The target was the DUF596 domain-containing protein of Pasteurella testudinis.

Target sequence: MKKIKMDILAKSKGRTFIFLFNYFQQSYGCIEDNPRIKDLFLDFIVELMDKGELRLAYKGEYLIGSHREQVDTLKKAWPTHYNEDDPLFDIDNLWWYAYAPAGPVWIYENGDLIWECPA

Starting nanobody, numbered sequentially along the chain: QVQLVESGGGLVQAGGSLRLSCAASRRTSRFNYVAWFRQAPGKEREFVAKIRSSDGRTTYGDSVKGRFTISRDNAEYLVYLQMDSLKPEDTAVYYCAADVDLDPDDPFDFDIYWGQGTQVTVSS

The two are predicted to dock like this:
């Protein structure tokens, strides 16, 4: 995993995807400026899952399927545009807490888990 | 640390009014925004209203526009949801959520907190 991605992970681990996405944007461009940001970010989530850093869950239940299939749940629900005033479209903040269909369960080397998926 | 507490729920007749309040457990908490959501049994969570602290800008869900008003009492660190012209379909548990600024010197030192909810029941 590239050094930049390792730094983003270190700053974000243990928290909701809002922090992972916001730190990702600092290095890869903002949602409004980079039309590729969604796909780049979703690929990053698959990479983290493949490396055993997190699993995806929703309302206390792990998602099933391949890592790509699970991340496709987020892809299908991804807002069509950005609007900071409307939680249905506020991908930088409230969308992750209110409407995201999956979120992380962070996995630590000692076996500890931190559940930050939507409740 | 920070807890949000909703109050003001209850039973009301259709056409009536209620005012909900959202307060932080610590008076010195500073909200970047406060939002209200609601959820009825068997339904998905629905956005109701949001107020941004910096400029007071408000946003409403389509189902409540014109009937509900979100406002802030700066002296009390309280956020209100005034609900007028209530209908039976407004029956739900109402939750406040807030983006709480934990360190004004660090724009990434914040978190979003949810209240436990308050029941609103609108009878025919």
């Amino acid at each position: 995993m590239k050094k930049i991605k390792m730094d983003i992970l270190a700053k974000s681990k243990g928290r909701t995807f809002i922090f992972l996405f916001n730190y990702f944007q600092q290095s890869y461009g903002c949602i409004e400026d980079n039309p590729r940001i969604k796909d780049l970010f979703l690929d990053f989530i698959v990479e983290l899952m493949d490396k055993g850093e997190l699993r995806l869950a929703y309302k206390g239940e792990y998602l099933i399927g391949s890592h790509r299939e699970q991340v496709d749940t987020l892809k299908k629900a991804w807002p069509t545009h950005y609007n900071e005033d409307d939680p249905l479209f506020d991908i930088d903040n409230l969308w992750w807490y209110a409407y995201a269909p999956a979120g992380p369960v962070w996995i630590y080397e000692n076996g500890d888990l931190i559940w930050e998926c939507p409740a | 640390q920070v807890q949000l507490v909703e109050s003001g729920g209850g039973l009301v007749q259709a056409g009536g009014s209620l005012r909900l309040s959202c307060a932080a457990s610590r008076r010195t908490s500073r909200f970047n925004y406060v939002a209200w959501f609601r959820q009825a049994p068997g339904k998905e969570r629905e956005f109701v209203a949001k107020i941004r602290s910096s400029d007071g800008r408000t946003t409403y869900g389509d189902s409540v526009k014109g009937r509900f008003t979100i406002s802030r009492d700066n002296a009390e660190y309280l956020v209100y949801l005034q609900m007028d012209s209530l209908k039976p379909e407004d029956t739900a548990v109402y939750y406040c959520a807030a983006d709480v600024d934990l360190d004004p010197d660090d724009p990434f030192d914040f978190d979003i907190y949810w209240g436990q909810g308050t029941q609103v029941t609108v009878s025919s």

All structures and binding effects described here were computed, and none was measured.

Round 1 changed the binder's phenylalanine 108 to methionine, in CDR3, and was predicted to improve binding. The ring had rested against target Asn22, Tyr23 and Gln26. Methionine kept Asn22 and Tyr23 and exchanged Gln26 for Phe19, suggesting that a flexible chain could settle more easily against this partly aromatic surface. The variant became the running best.

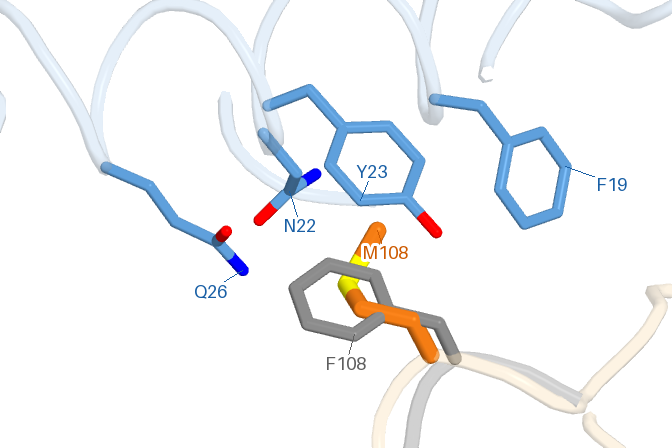
Phenylalanine 108 to methionine, with the old side chain in gray, the new one in orange and target Phe19, Asn22, Tyr23 and Gln26 in blue. Throughout, dashed lines are the polar contacts of just the one model drawn; only those that persist from model to model count as bonds in the text.

Round 2 combined tyrosine 33 to glutamine, in CDR1, with arginine 52 to serine, in CDR2, and scored far below the running best. Glutamine preserved the tyrosine's hydrogen bond to target Asn93 but not its packing against Asn93 and Leu94. Serine gave up the arginine's salt bridges to target Glu84 and Asp85. Binder Arg57 picked up Glu84, evidently without making up the loss.

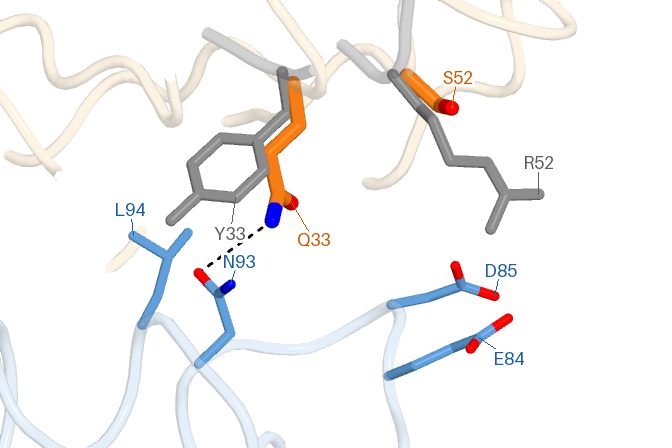
Tyrosine 33 to glutamine and arginine 52 to serine, with target Glu84, Asp85, Asn93 and Leu94.

In round 3, tyrosine 33 to isoleucine was predicted to be severely damaging on its own. The shorter, branched side chain only grazed target Asn93 and Leu94 and could not form the hydrogen bond. The binder's framework Phe37 also lost contact with Leu94. Hydrophobic character alone thus appeared insufficient at position 33.

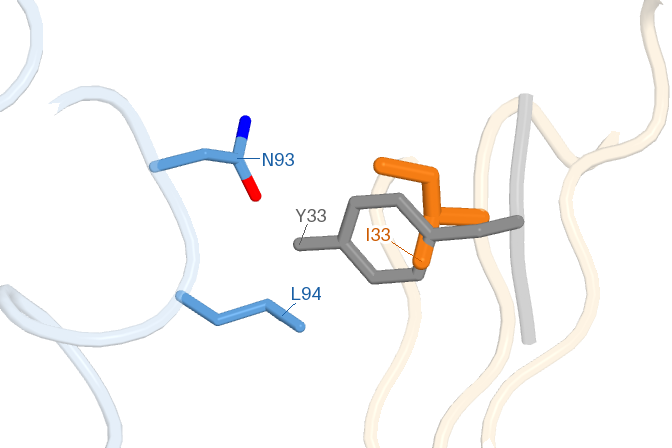
Tyrosine 33 to isoleucine, beside target Asn93 and Leu94.

Round 4 introduced tyrosine 33 to phenylalanine, arginine 52 to serine and threonine 59 to leucine, which together were predicted to destabilize the complex greatly. No reliable binding arrangement emerged. The changes removed the hydroxyl facing target Asn93, the charge paired with Glu84 and Asp85, and a CDR2 threonine that had hydrogen-bonded to the Asp85 backbone. Their separate costs could not be resolved.

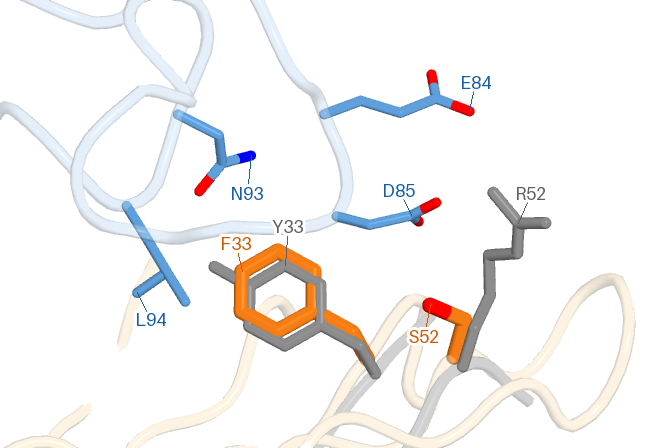
Tyrosine 33 to phenylalanine and arginine 52 to serine, with target Glu84, Asp85, Asn93 and Leu94.

With tyrosine 33 to alanine, aspartate 99 to asparagine and phenylalanine 110 to asparagine, round 5 was expected to yield a much weaker binder. Its position on the target was uncertain. In the running best, Tyr33 and CDR3 Asp99 both hydrogen-bonded to target Asn93, while Phe110 lay against target Ile18 and Phe19. Small or polar replacements for both rings probably left too little surface to bury.

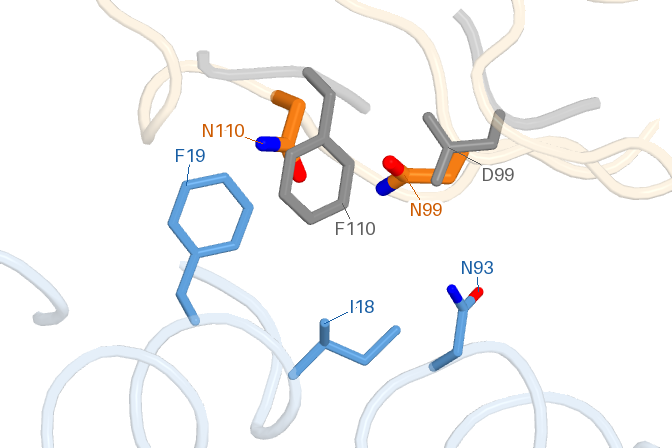
Phenylalanine 110 to asparagine and aspartate 99 to asparagine, with target Ile18, Phe19 and Asn93.

Round 6 changed tyrosine 33 to isoleucine, phenylalanine 110 to valine and isoleucine 112 to tryptophan, and was predicted to impair binding sharply. The CDR3 tryptophan extended the isoleucine's contact with target Tyr97 to Ile18, Asn93 and Leu94, and hydrogen-bonded to Asn93. However, Ile33 scarcely reached Asn93, and Val110 lost both the close packing and the backbone hydrogen bond to target Arg15. Extra contact at one position did not offset these losses.

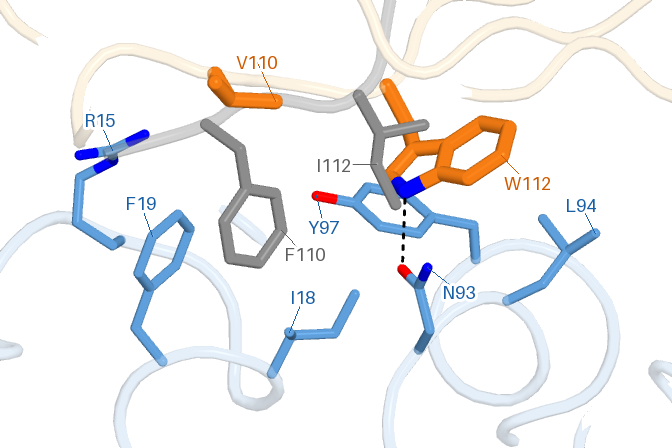
Isoleucine 112 to tryptophan and phenylalanine 110 to valine, with target Arg15, Ile18, Phe19, Asn93, Leu94 and Tyr97.

Lysine 50 to glycine and phenylalanine 110 to serine, in round 7, scored far below the running best. The complex could not be modelled with confidence. The CDR2 lysine had formed a salt bridge with target Asp90 and a hydrogen bond to the Glu84 backbone. Glycine could supply neither, and serine was presumably too small and polar to cover target Ile18 and Phe19.

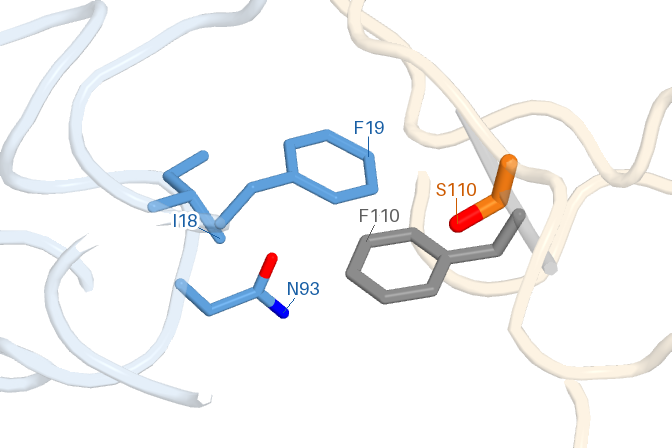
Phenylalanine 110 to serine, with target Ile18, Phe19 and Asn93.

Round 8 made three CDR3 changes, aspartate 99 to proline, phenylalanine 110 to leucine and aspartate 111 to tryptophan, and was predicted to be highly damaging. No dependable pose was found. Proline could not replace the side-chain hydrogen bond to target Asn93 and may have distorted the loop. Leucine removed the ring beside target Phe19, and tryptophan added bulk where the aspartate had only brushed target Arg15 and Phe19.

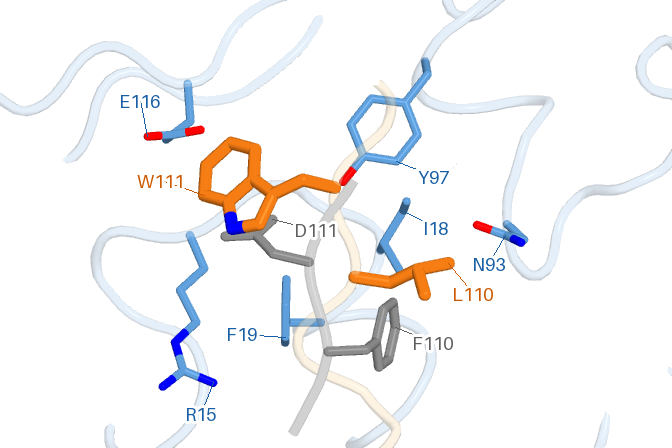
Phenylalanine 110 to leucine and aspartate 111 to tryptophan, with target Arg15, Ile18, Phe19, Asn93, Tyr97 and Glu116.

For round 9, tyrosine 33 to arginine was paired with aspartate 111 to threonine, and the design was expected to be a far weaker binder. Its placement was unresolved. Since binder Asp111 had made little contact, the likelier cause was the exchange of a ring for a charged chain beside target Leu94, although neither change was tested alone.

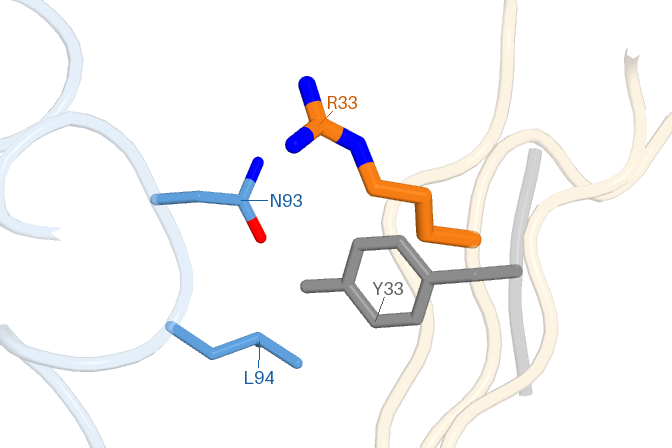
Tyrosine 33 to arginine, beside target Asn93 and Leu94.

Round 10 changed methionine 108 to threonine, which was predicted to impair binding. Methionine had lain along target Phe19, Asn22 and Tyr23, whereas the shorter threonine made no lasting contact. Farther away, binder Arg52 lost its salt bridge to target Asp85, and binder Thr59 lost its hydrogen bond to that residue's backbone. Threonine apparently offered nothing in place of the lost packing.

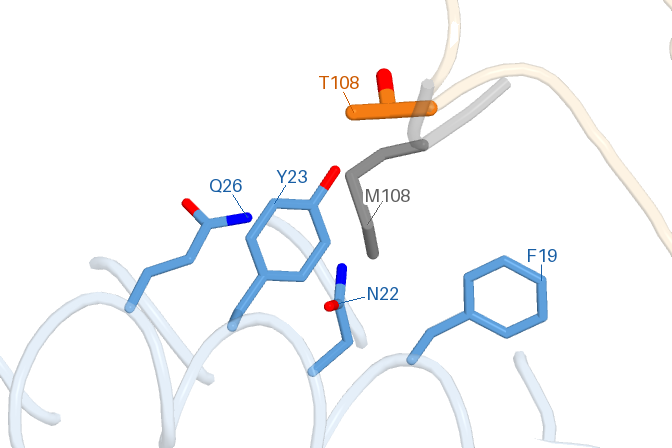
Methionine 108 to threonine, with target Phe19, Asn22, Tyr23 and Gln26.

Tyrosine 33 to tryptophan, the change in round 11, scored below the running best. Like tyrosine, tryptophan hydrogen-bonded to target Asn93 and packed against Asn93 and Leu94, so the contacts did not explain the decline. The setback was smaller than with isoleucine in round 3, consistent with a preference for a ring that can donate a hydrogen bond.

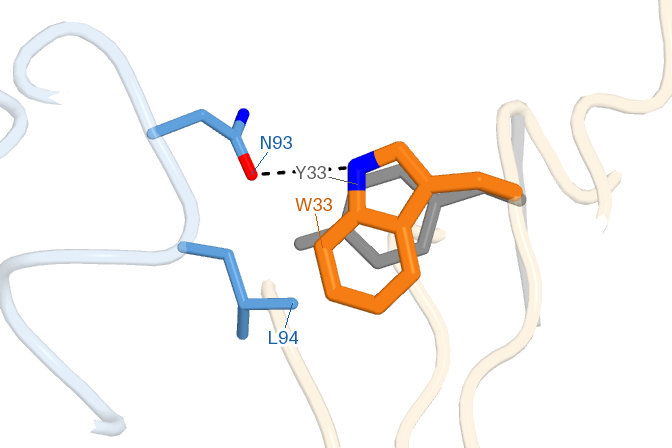
Tyrosine 33 to tryptophan, beside target Asn93 and Leu94.

Round 12 combined serine 54 to lysine with aspartate 99 to glutamate and was predicted to be advantageous. Neither residue at CDR2 position 54 engaged the target consistently, and glutamate kept the aspartate's hydrogen bond to target Asn93. The contacts therefore gave no clear reason, though a longer acid or added positive charge on the loop facing the target's acidic patch may have helped. Both changes were carried forward.

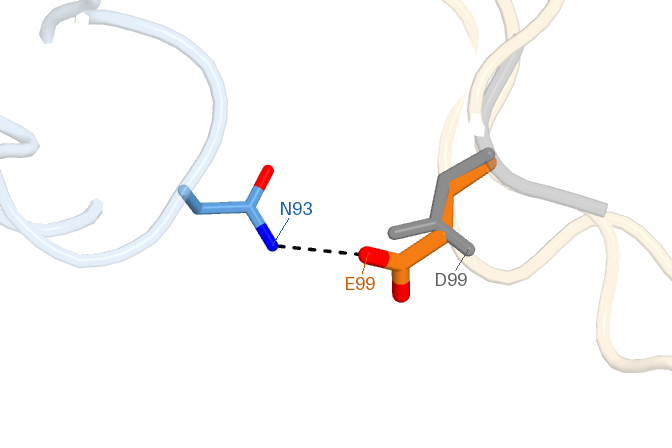
Aspartate 99 to glutamate, beside target Asn93.

In round 13, tyrosine 33 to phenylalanine, arginine 57 to lysine and methionine 108 to phenylalanine were predicted to destabilize the complex substantially. Without the hydroxyl, Phe33 lost the bond to target Asn93 and lay against Asp92, Leu94 and Tyr97. Lys57 formed salt bridges to target Glu84 and Asp85 but lost the arginine's packing on Asp85, and Phe108 regained its original contacts. Binder Phe37 left target Pro87, and binder Arg45 and Lys50 lost hydrogen bonds to the target backbone, suggesting a shifted interface.

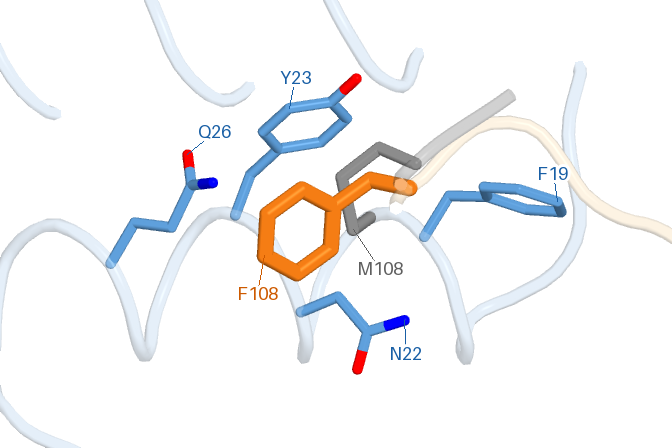
Methionine 108 to phenylalanine, with target Phe19, Asn22, Tyr23 and Gln26.

Round 14 brought together arginine 52 to tryptophan, threonine 59 to glycine and phenylalanine 110 to isoleucine, and scored far below the running best. No trustworthy model of the complex resulted. The changes removed side chains that had engaged target Glu84, Asp85, Ile18 and Phe19, so the acidic patch and the hydrophobic patch were probably both left poorly matched.

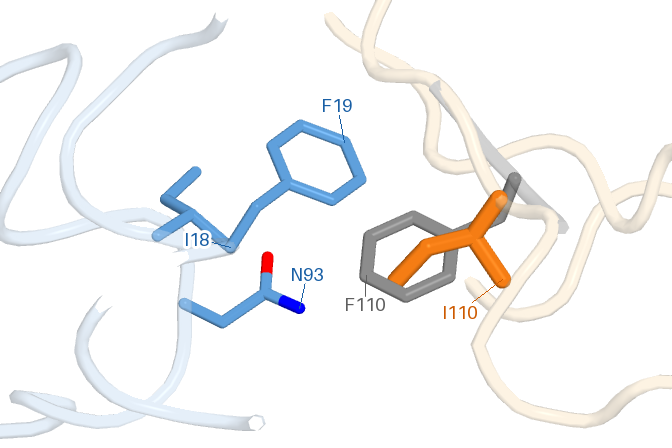
Phenylalanine 110 to isoleucine, with target Ile18, Phe19 and Asn93.

Arginine 52 to lysine, methionine 108 to aspartate and isoleucine 112 to phenylalanine, in round 15, were predicted to stabilize the complex. Lysine kept the salt bridge to target Glu84, and phenylalanine packed on target Leu94 and Tyr97 as isoleucine had. Asp108 traded packing for a hydrogen bond to target Tyr23 and another, through its backbone, to Arg15. The gain came despite the loss of binder Lys50's salt bridge to target Asp90 and new like-charge approaches, of binder Arg45 to target Lys59 and binder Asp111 to target Glu116. No single change could be credited, and all three entered the running best.

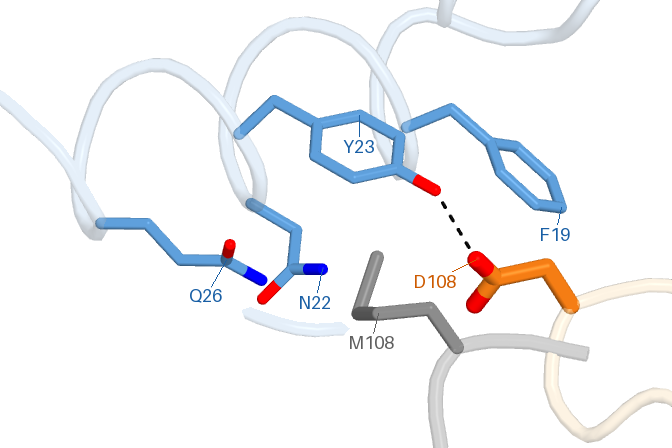
Methionine 108 to aspartate, with target Phe19, Asn22, Tyr23 and Gln26.

Round 16 changed glutamate 99 to histidine, aspartate 108 to asparagine and phenylalanine 110 to tyrosine, and was predicted to impair binding severely. His99 lost the glutamate's hydrogen bonds to target Asn93 and Tyr97, and Asn108 lost those to target Arg15 and Tyr23. Tyr110 kept the phenylalanine's contacts with target Arg15 and Phe19, which pointed to the two lost carboxylates as the likelier cause.

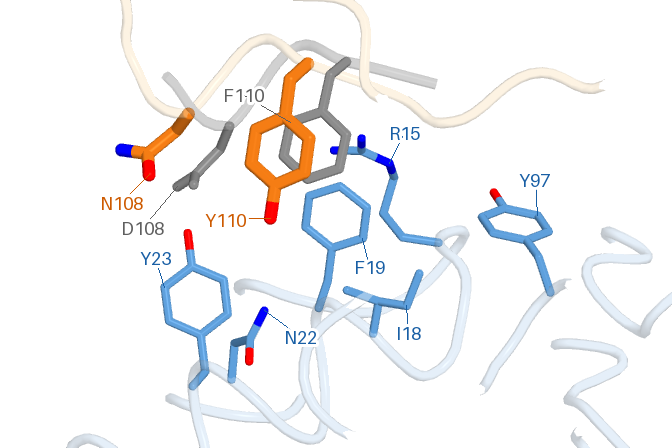
Phenylalanine 110 to tyrosine and aspartate 108 to asparagine, with target Arg15, Ile18, Phe19, Asn22, Tyr23 and Tyr97.

Round 17 paired tyrosine 33 to isoleucine with lysine 52 to arginine and was expected to give a weaker binder. As in round 3, isoleucine made only marginal contact with target Asn93 and Leu94, and binder Phe37 lost Leu94. Arginine came near target Glu84 without keeping the lysine's salt bridge. Either change could have contributed.

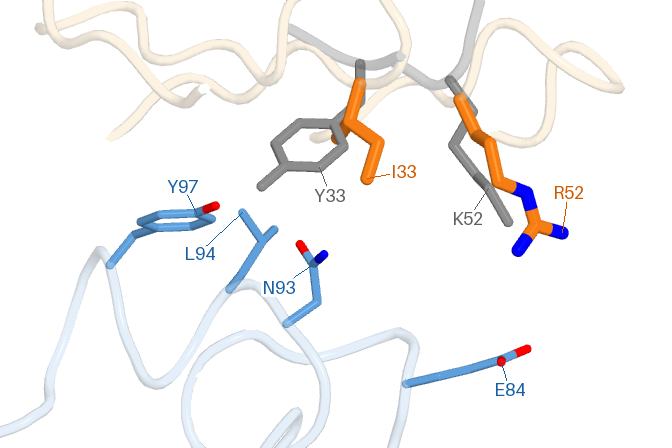
Tyrosine 33 to isoleucine and lysine 52 to arginine, with target Glu84, Asn93, Leu94 and Tyr97.

The best design overall came from round 15. It scored far above the starting nanobody and had a confidently predicted interface. Its net changes were arginine 52 to lysine, serine 54 to lysine, aspartate 99 to glutamate, phenylalanine 108 to aspartate and isoleucine 112 to phenylalanine.

Final sequence: QVQLVESGGGLVQAGGSLRLSCAASRRTSRFNYVAWFRQAPGKEREFVAKIKSKDGRTTYGDSVKGRFTISRDNAEYLVYLQMDSLKPEDTAVYYCAAEVDLDPDDPDDFDFYWGQGTQVTVSS

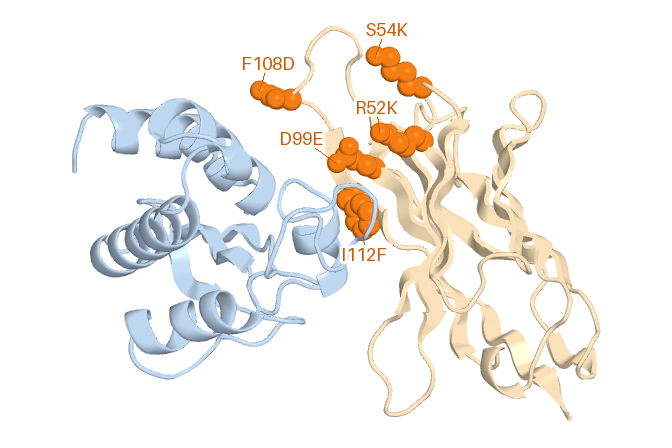
The whole final complex, with the target in pale blue, the binder in pale orange and the side chains that differ from the start as orange spheres.

The predictions favored tyrosine at binder position 33, where it both hydrogen-bonded to target Asn93 and covered Leu94. Every design that replaced it fared worse. They also favored keeping Phe110 against target Phe19, although this position was only ever changed alongside others. Binder Phe37, Phe47, Phe112 and Trp114 completed the hydrophobic contact across target Pro87, Leu94, Tyr97, Ala98 and Tyr99, but the framework residues among them were never varied.

Around these rings, the favored design placed positive side chains at binder positions 50, 52 and 57, with Thr59 alongside, facing the target loop bearing Glu84 and Asp85. An acid at binder position 99 suited target Asn93 and Tyr97. Position 108 accommodated either methionine packing against target Tyr23 or aspartate hydrogen-bonding to it. The predictions argued against threonine at 108 and, on the evidence of combined changes, against shrinking Phe110, removing the positive charges at 50 or 52, or neutralizing the acids at 99 and 108.